# An antibody Fv at the surface of CutA

## Layout of the interface

The starting design was a 226-residue antibody Fv modelled against the divalent-cation tolerance protein CutA from Actinomycetes. All structures and binding effects described here were computed, not measured.

Target sequence: MTAENVVVTTTTDSEDAARSLAAGAIEARLGACAQVLGPVTSVYRWEGAVQTEPEWRVEIKTTARRSEELTAHLLEHHTYDTPEVITTPITGGSPAYLSWLAEETR

Starting design: VH: EVQLQQSGAELVRPGALVKLSCKASGFPLSYTRVHWVKQRPEQGLEWIGWINAGYGLIIYDPRFRGKASITADTSSNTAYLQLSSLTSEDAAVYYCATVRGVPSGLRFYWGQGTTLTVSA VL: DIQMTQSPSSLFASLGGKVTITCKASQDVGNVLAWFQHKPGKGPRLLIHYADKLQPGIPSRFSGSGSGRDYSFSISNLEPEDIATYYCLQRFKGFTFGGGTKLEIK

This is the structural model for those sequences.
């Protein structure tokens, strides 16, 4: 499956780190728009116990063409050594928004 | 099980070049960062930089640019630290490290350290 | 680059006493700050992560606090095994260790 547009998602351990990742991605024209969501509740198992902790989620809309470069950018600037960086296809959307998305990530 | 095995102690002359190794087991080193840290005999810790070999990303502390060169060989799952133009200031214990973490906890995995001695 | 100023560079304390070590960052590090214990011949041991979260298996007499640019680390009820050098580490943007604090117990 090859989507023309994608959302690249990552999470981090502070709002400041999330805002920094979002701003950097947009300034580098690797994404058209980024949303910082949080705090979100992360639930995961760590060392045999289920943990519940706040994290901040960054969702970056971009084109498939820029997604590998965006991933490398997030890996370079992330506070985690092994961060979650996940790409999800955009299967459709309002034409004006998708056109703008492509223009801003050219 | 995550482990980092470093090369043995080195005794080198001033002006020489040395290449230290850090072999990872229990994970592909291409999946994360491998850090290098210098610990001097007067017991300061200094971060040298890290490599993520999977994305070709290498970051140095500015103090080590021109002194240190970090590389990796993904086929042998080994990271390397090369130090050039050695002086007495380079005599130290050198550690490699990797980090796995979640918000509630971190796990630093350290190599055992490699002692570098620079003799006149 | 973010600079970390750790104080004091050395401490003398009595068994059963309490010590406090501080680190000041040149900019906000979003609580992405860790504290390590380092003894000769071993790799550094992580005690505190995310400013105030105690690692599993570390005694509760170790504690951390702070936010923004100003962080503190304390050891209460000092024991002989606490003789070590202690470091802060910011992980918000790159890595920066503090200069270290050598603890001696008389």
């Amino acid at each position: 499956m090859t989507a023309e547009n994608v959302v690249v998602t990552t999470t981090t351990d502070s709002e400041d780190a999330a805002r920094s990742l979002a701003a950097g991605a947009i300034e580098a024209r690797l994404g058209a728009c980024a949303q910082v969501l949080g705090p979100v509740t992360s639930v995961y198992r760590w060392e045999g116990a289920v943990q519940t902790e706040p994290e901040w989620r960054v969702e970056i809309k971009t084109t498939a063409r820029r997604s590998e470069e965006l991933t490398a950018h997030l890996l370079e600037h992330h506070t985690y050594d092994t961060p979650e960086v996940i790409t999800t296809p955009i299967t459709g959307g309002s034409p004006a928004y998708l056109s703008w998305l492509a223009e801003e990530t050219r | 099980e995550v482990q980092l095995q470093q090369s043995g102690a080195e005794l080198v002359r001033p002006g020489a070049l040395v290449k230290l190794s850090c072999k990872a087991s229990g994970f592909p080193l291409s999946y994360t960062r491998v850090h290098w840290v210098k610990q001097r005999p007067e017991q300061g810790l200094e971060w040298i930089g890290w490599i993520n070999a999977g994305y070709g990303l290498i970051i140095y502390d500015p103090r080590f640019r021109g002194k240190a060169s970090i590389t990796a060989d993904t086929s042998s799952n080994t990271a390397y630290l090369q130090l050039s133009s050695l002086t007495s200031e380079d005599a130290a214990v050198y550690y490699c490290a990797t980090v796995r973490g979640v918000p509630s906890g971190l796990r630093f995995y350290w190599g055992q350290g490699t002692t570098l001695t620079v003799s006149a | 680059d973010i600079q970390m100023t750790q104080s004091p560079s050395s401490l003398f304390a009595s068994l059963g006493g309490k010590v406090t070590i501080t680190c000041k960052a040149s900019q906000d590090v979003g609580n992405v700050l860790a504290w390590f214990q380092h003894k000769p011949g071993k790799g550094p041991r992580l005690l505190i992560h995310y400013a105030d979260k105690l690692q599993p298996g570390i005694p509760s007499r170790f504690s951390g606090s702070g936010s923004g640019r100003d962080y503190s680390f304390s050891i209460s009820n000092l024991e002989p095994e606490d003789i070590a050098t202690y470091y802060c580490l910011q992980r918000f943007k790159g890595f920066t260790f503090g200069g270290g604090t050598k603890l001696e117990i008389k």

Binder residues are labelled heavy or light and numbered sequentially along each chain; residues without a chain label belong to the target.

In CDR-H1, heavy T32, R33 and H35 surrounded the target loop carrying D81. In CDR-H2, heavy W50, Y55, L57 and I59 lay along the target helix spanning T71 to E76. CDR-H3 reached across the strands bearing Y44, W46, Q51 and E53. The light chain met the target at D13, D16, A17, E53 and T79.

## CDR-L3 and the target loop around D81

Trial 1 combined light R91Q, F92P and F95L, which sharply lowered predicted affinity relative to the starting design. Light R91 had hydrogen-bonded to the T79 backbone and light F92 had rested against D16 and A17, while light F95 had no consistent contact. The variant could not be placed reliably, so the cause remained unresolved.

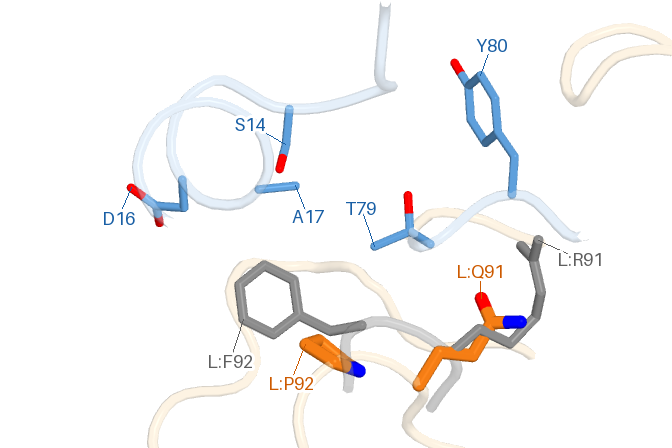
Light F92P and R91Q laid onto the earlier pose near target D16, A17 and T79, with old side chains gray, new ones orange and target residues blue. Only one of the repeated predictions is pictured each time, with dashes for its possible hydrogen bonds; a bond that most other predictions lack is treated as absent in the text.

In trial 2, the binder bearing heavy R33G, heavy L57F and light R91Y was predicted to fall far short of the starting design. Heavy R33 had formed a salt bridge with D81 and hydrogen bonds to the L75 and H78 backbone. Glycine has no side chain to supply these, but with several changes and no dependable pose, that was only one possible cause.

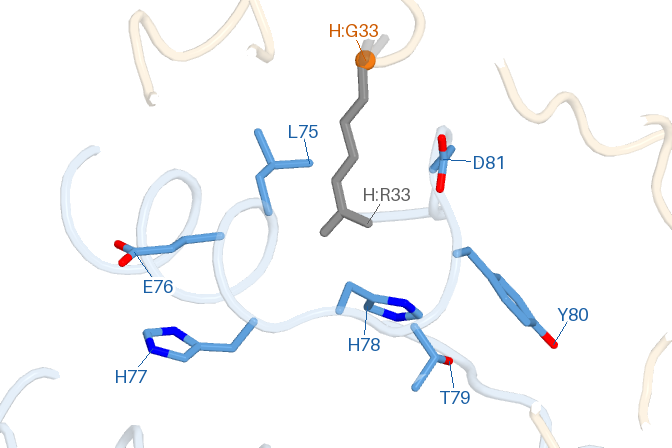
Heavy R33G laid onto the earlier pose near target L75, H78 and D81.

## CDR-H3 and the surrounding contacts

Trial 3 evaluated heavy S104R and G105R. This binder was predicted to bind more strongly than the starting design, and both changes were carried forward. Heavy R104 gave up the serine's hydrogen bonds to Y44 and Q51 but stayed against E53. Where glycine had only grazed W46, heavy R105 packed against W46 and Q51, hydrogen-bonded to Q51 and formed a salt bridge with E53. Added reach and positive charge plausibly suited this aromatic, acidic surface, although neither change was tested alone.

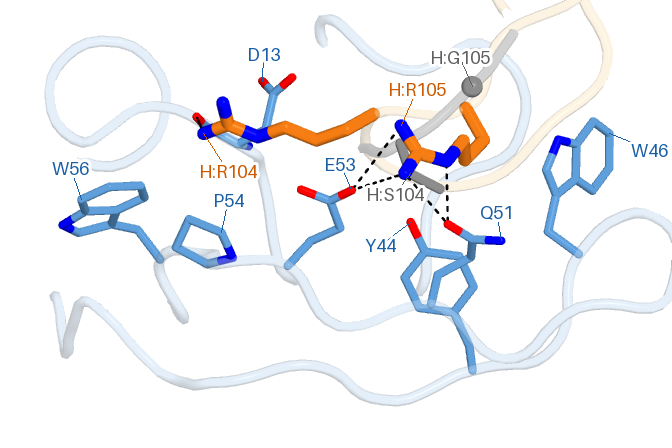
Heavy S104R and G105R beside target Y44, W46, Q51 and E53.

As a variant of the best design so far, heavy V99I in trial 4 was computed to be about equally effective and was not kept. Isoleucine preserved the packing against D81 and added a hydrogen bond from its own backbone, while heavy H35 also settled against D81. These additions brought no evident benefit.

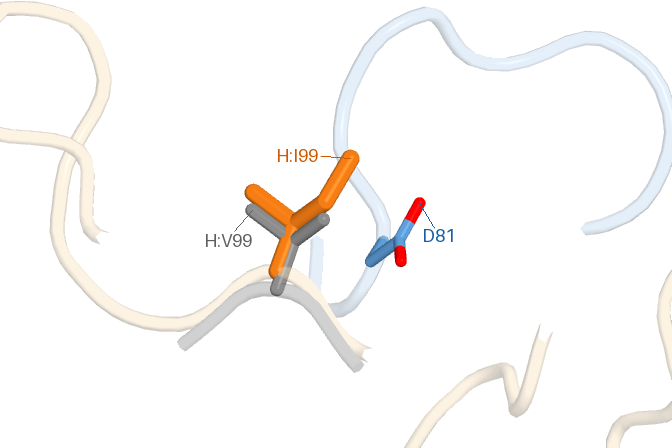
Heavy V99I beside target D81.

In trial 5, heavy L57P, heavy R107T and light R91K together greatly decreased predicted affinity. The original residues had supplied, respectively, packing against L75 and E76, a salt bridge with E47 and a hydrogen bond to the T79 backbone. Proline may have distorted CDR-H2, and threonine removed a complementary charge, but no trustworthy pose emerged to distinguish the effects.

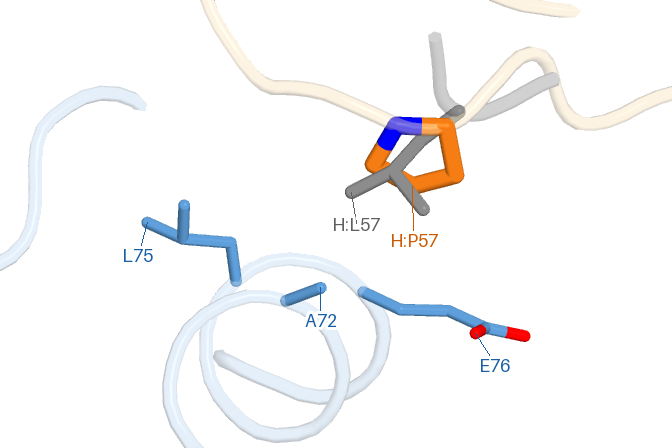
Heavy L57P beside target A72, L75 and E76.

Heavy V99L, in trial 6, amounted to a downgrade in predicted binding. Like isoleucine, leucine kept the D81 packing and added a backbone hydrogen bond, and further contacts appeared elsewhere, including light V32 against T79. The contacts did not explain the decline, although the position may prefer a β-branched side chain such as valine or isoleucine.

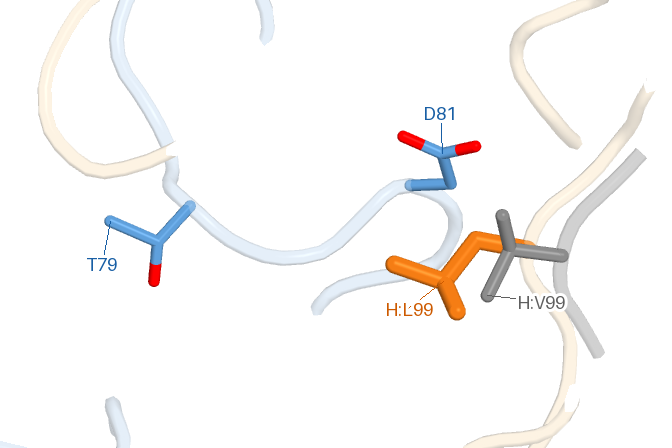
Heavy V99L beside target T79 and D81.

## The light-chain edge and the target strands

With the best design so far as the baseline, light F92Y in trial 7 raised predicted affinity and was carried forward. Phenylalanine had packed against D16 and A17, whereas tyrosine only brushed T79. Contacts alone did not account for the gain; a hydroxyl group may have been better suited to this polar edge.

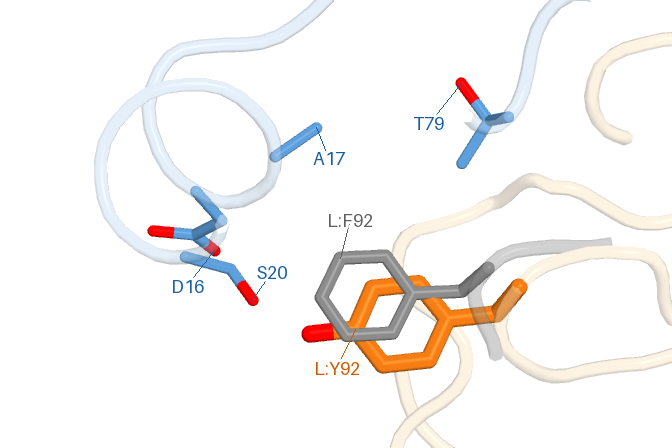
Light F92Y beside target D16, A17, S20 and T79.

The binder bearing heavy R105T, in trial 8, underperformed the best design so far in the predictions. Threonine scarcely reached W46 and Q51, and both the Q51 hydrogen bond and the E53 salt bridge disappeared. The side chain was probably too short to engage the strands.

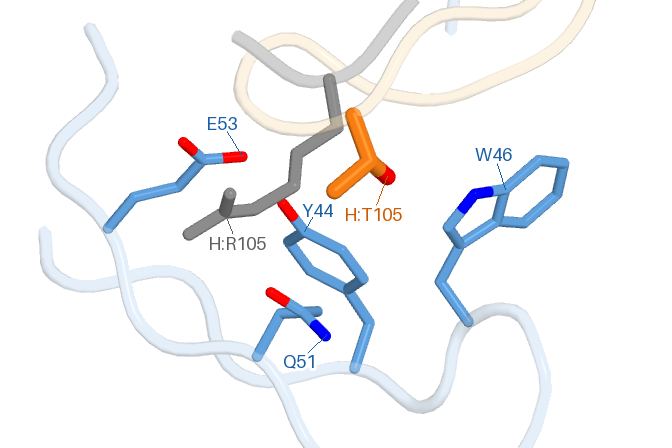
Heavy R105T beside target W46, Q51 and E53.

Trial 9 evaluated heavy V102I, which was predicted to bind about as strongly as the best design so far and was not adopted. Valine had only skimmed Y44 in that design, while isoleucine lay against Y44 and Y80. Heavy R104 gained packing with P54, but light Y50 lost its packing with D13, suggesting an even trade.

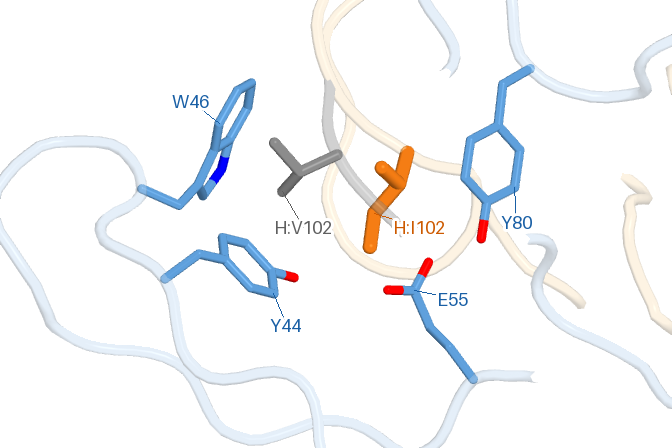
Heavy V102I beside target Y44, W46 and Y80.

## The target backbone from L75 to T82

In trial 10, the heavy R33K change greatly decreased modelled affinity. Lysine still lay against D81 but lost the hydrogen bonds to the L75 and H78 backbone, and heavy T32 lost its bond to the D81 backbone. Since the charge was unchanged, the site appeared to depend on arginine's guanidinium group, whose broad, flat shape can bridge separate carbonyls.

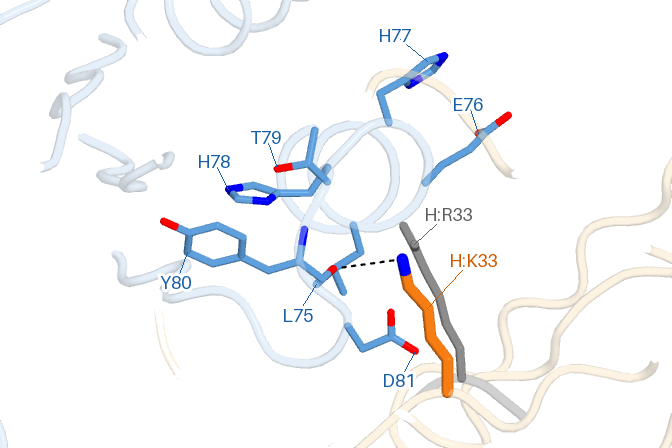
Heavy R33K beside target L75, H78 and D81.

Heavy G101Q, in trial 11, was an upgrade to predicted binding and was carried forward. Glycine had made only glancing contact with W46, whereas glutamine packed against Y80 and hydrogen-bonded to the D81 backbone. Heavy R33 regained its starting salt bridge with D81, and heavy P103 shifted its packing from Y80 to Y44. The long, neutral amide plausibly improved the hold on this loop.

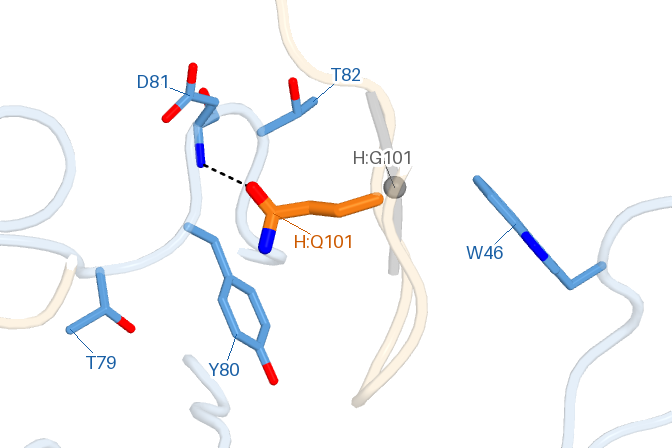
Heavy G101Q beside target W46, Y80 and D81.

## The CDR-H3 tip and the light-chain loops

Relative to the best design so far, heavy P103A, heavy R105N and light K53R in trial 12 raised predicted affinity, and all were carried forward. Heavy A103 stayed against Y44 but lost proline's E55 packing and backbone hydrogen bond to Y44. Heavy N105 hydrogen-bonded to Y44 instead of Q51 and packed against Y44, W46 and Q51, giving up the E53 salt bridge.

Light R53 now paired with E53, which the lysine had hardly reached. Heavy R104 did so too, and gained D13 packing and a backbone hydrogen bond to Y44. Other residues thus seemed to take over the charge pairing, although no single change could be credited.

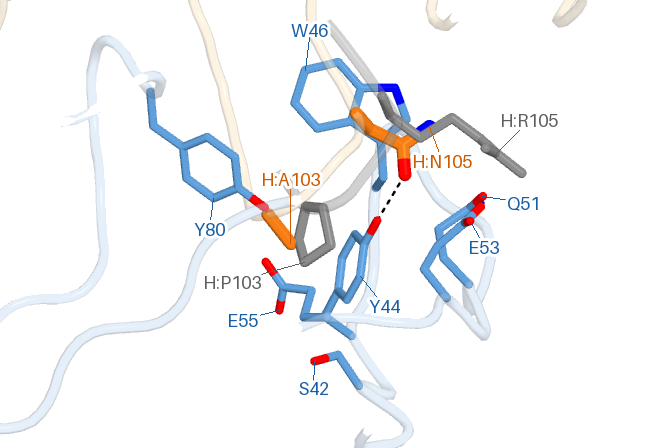
Heavy R105N and P103A beside target Y44, W46, Q51 and E53.

In trial 13, the binder bearing heavy V99I, heavy V102F and light Y92G was predicted to underperform the best design so far by a wide margin. Heavy F102 added T82 to its Y44 and W46 contacts, and light K93 paired with D16. However, heavy I99 drew back from D81, light G92 only grazed D16, and heavy T32 and H35 lost their hydrogen bonds to the D81 loop. That disruption may have outweighed the gains.

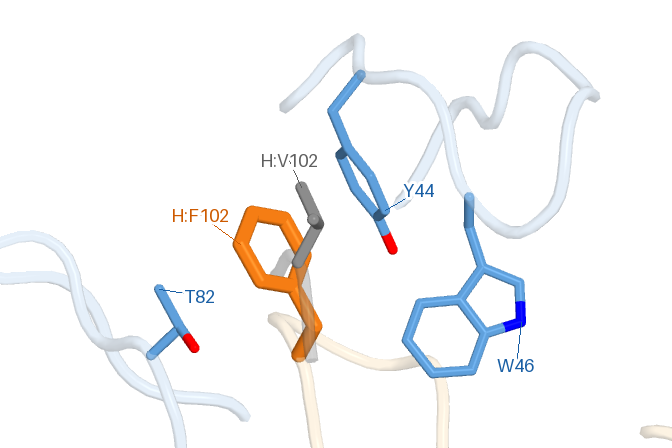
Heavy V102F beside target Y44, W46 and T82.

Trial 14 evaluated light Y92H, whose computed binding roughly matched the best design so far, so tyrosine stayed. Both side chains made only faint contact with S14, D16, A17 and T79. Elsewhere, T82 exchanged a hydrogen bond with heavy T32 for one with the heavy Q101 backbone. Either polar ring appeared acceptable.

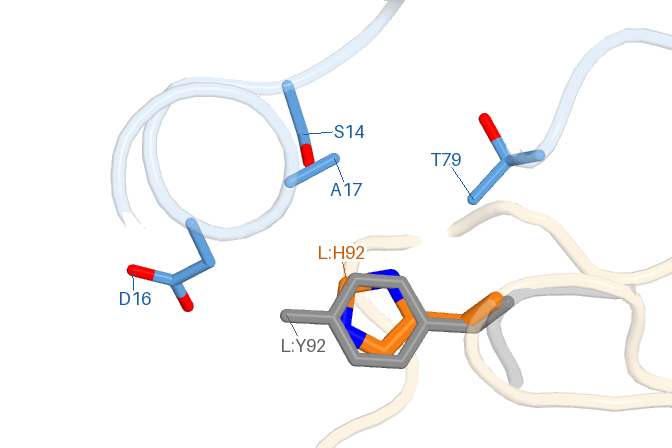
Light Y92H beside target S14, D16, A17 and T79.

The trial 15 variant, heavy A103V with R104A, was a weaker predicted binder than the best design so far. Valine added packing against W46. Alanine remained against E53 and E55 but lacked arginine's E53 salt bridge and its hydrogen bonds to Y44 and the D13 and P54 backbone. Heavy V102 also lost its packing with Y44 and W46. Removing the arginine was a likely cause, though it was not isolated.

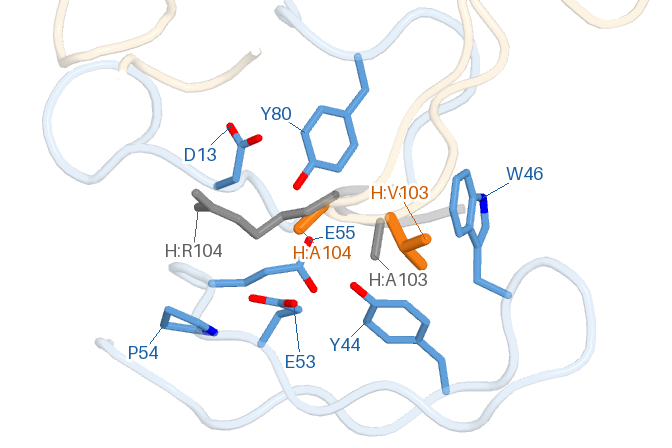
Heavy R104A and A103V beside target D13, Y44, W46, E53 and P54.

In trial 16, the light Y92F change decreased predicted affinity. Phenylalanine restored packing against D16 and A17, while heavy-chain contacts rearranged and heavy Q101 lost its bond to the D81 backbone. Together with trials 7 and 14, this suggested that ring polarity mattered more here than close packing.

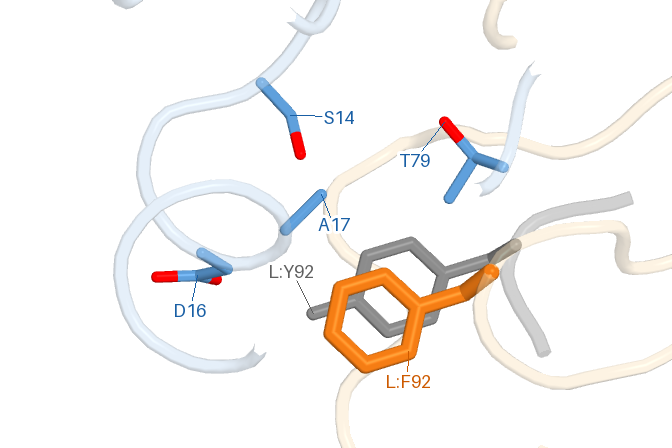
Light Y92F beside target S14, D16, A17 and T79.

## Across the heavy-chain loops

Heavy Y55L, L57V and Q101F, combined in trial 17, represented a large downgrade in predicted binding. Heavy Y55 and L57 had covered the helix around L75, and heavy Q101 had engaged Y80 and the D81 backbone. Smaller residues may have covered the helix poorly, and phenylalanine lacks glutamine's amide, but the pose was too uncertain to establish either explanation.

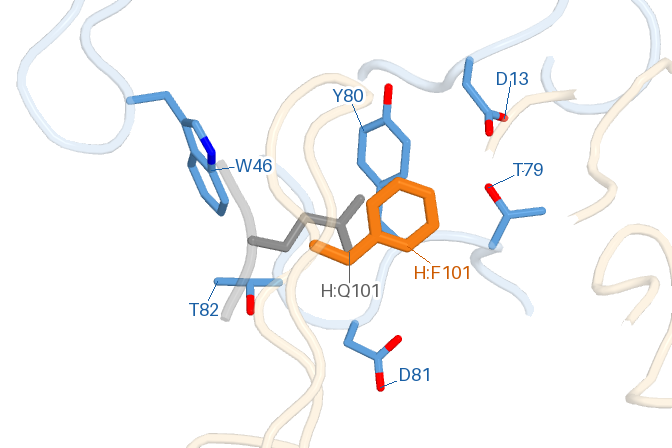
Heavy Q101F beside target Y80, D81 and T82.

Against the best design so far, heavy T32Y, V99I and V102S in trial 18 lowered predicted affinity. Heavy Y32 packed against T82 in place of threonine's hydrogen bonds to T82 and the D81 backbone. Heavy I99 stayed against D81, and heavy S102 kept the Y44 and W46 packing while adding a backbone hydrogen bond to Y44. Heavy R104 lost its own Y44 bond and its E53 salt bridge. The lost polar contacts plausibly contributed, but no individual change could be blamed.

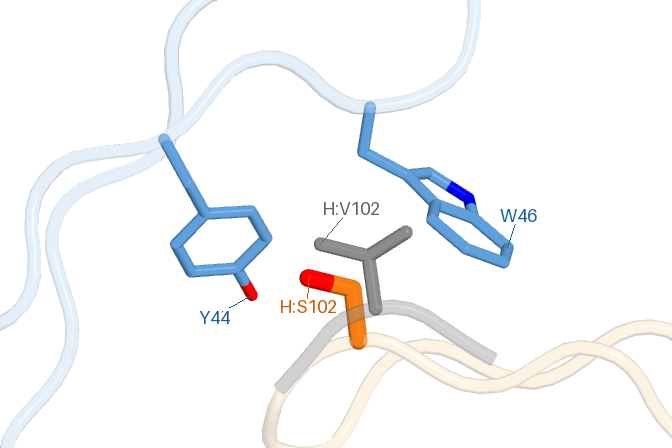
Heavy V102S beside target Y44 and W46.

## The whole interface

The best design overall came from trial 12 and differed from the start by heavy G101Q, P103A, S104R and G105N and light K53R and F92Y. It was predicted to bind far better than the starting design, with a confidently modelled interface.

Final design: VH: EVQLQQSGAELVRPGALVKLSCKASGFPLSYTRVHWVKQRPEQGLEWIGWINAGYGLIIYDPRFRGKASITADTSSNTAYLQLSSLTSEDAAVYYCATVRQVARNLRFYWGQGTTLTVSA VL: DIQMTQSPSSLFASLGGKVTITCKASQDVGNVLAWFQHKPGKGPRLLIHYADRLQPGIPSRFSGSGSGRDYSFSISNLEPEDIATYYCLQRYKGFTFGGGTKLEIK

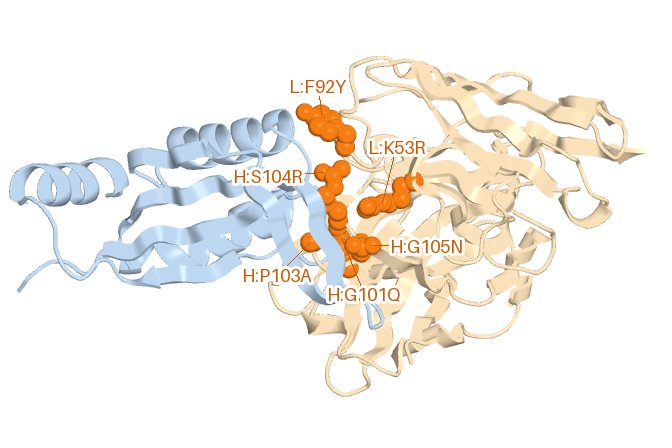
The whole final complex, with the target pale blue, the binder pale orange and side chains that differ from the start as orange spheres.

The predictions favored a polar grip on the D81 loop: threonine at heavy 32, arginine at heavy 33, histidine at heavy 35 and glutamine at heavy 101, beside a β-branched residue at heavy 99. Light R91 also paired with D81 in the final model, and aromatic and aliphatic CDR-H2 residues covered the adjacent helix, although neither feature was tested in isolation.

Along the strands, the favored arrangement placed compact residues at heavy 102 and 103 and asparagine at heavy 105 against the Y44 and W46 patch. Arginines met the nearby acids, with heavy R100 and R107 at E47, and heavy R104 and light R53 at E53. At light 92, a polar ring was preferred.

The predictions argued against lysine at heavy 33, leucine at heavy 99, threonine at heavy 105 and phenylalanine at light 92. They also disfavored combinations that gained packing at the expense of the hydrogen bonds and salt bridges around D81 and E53.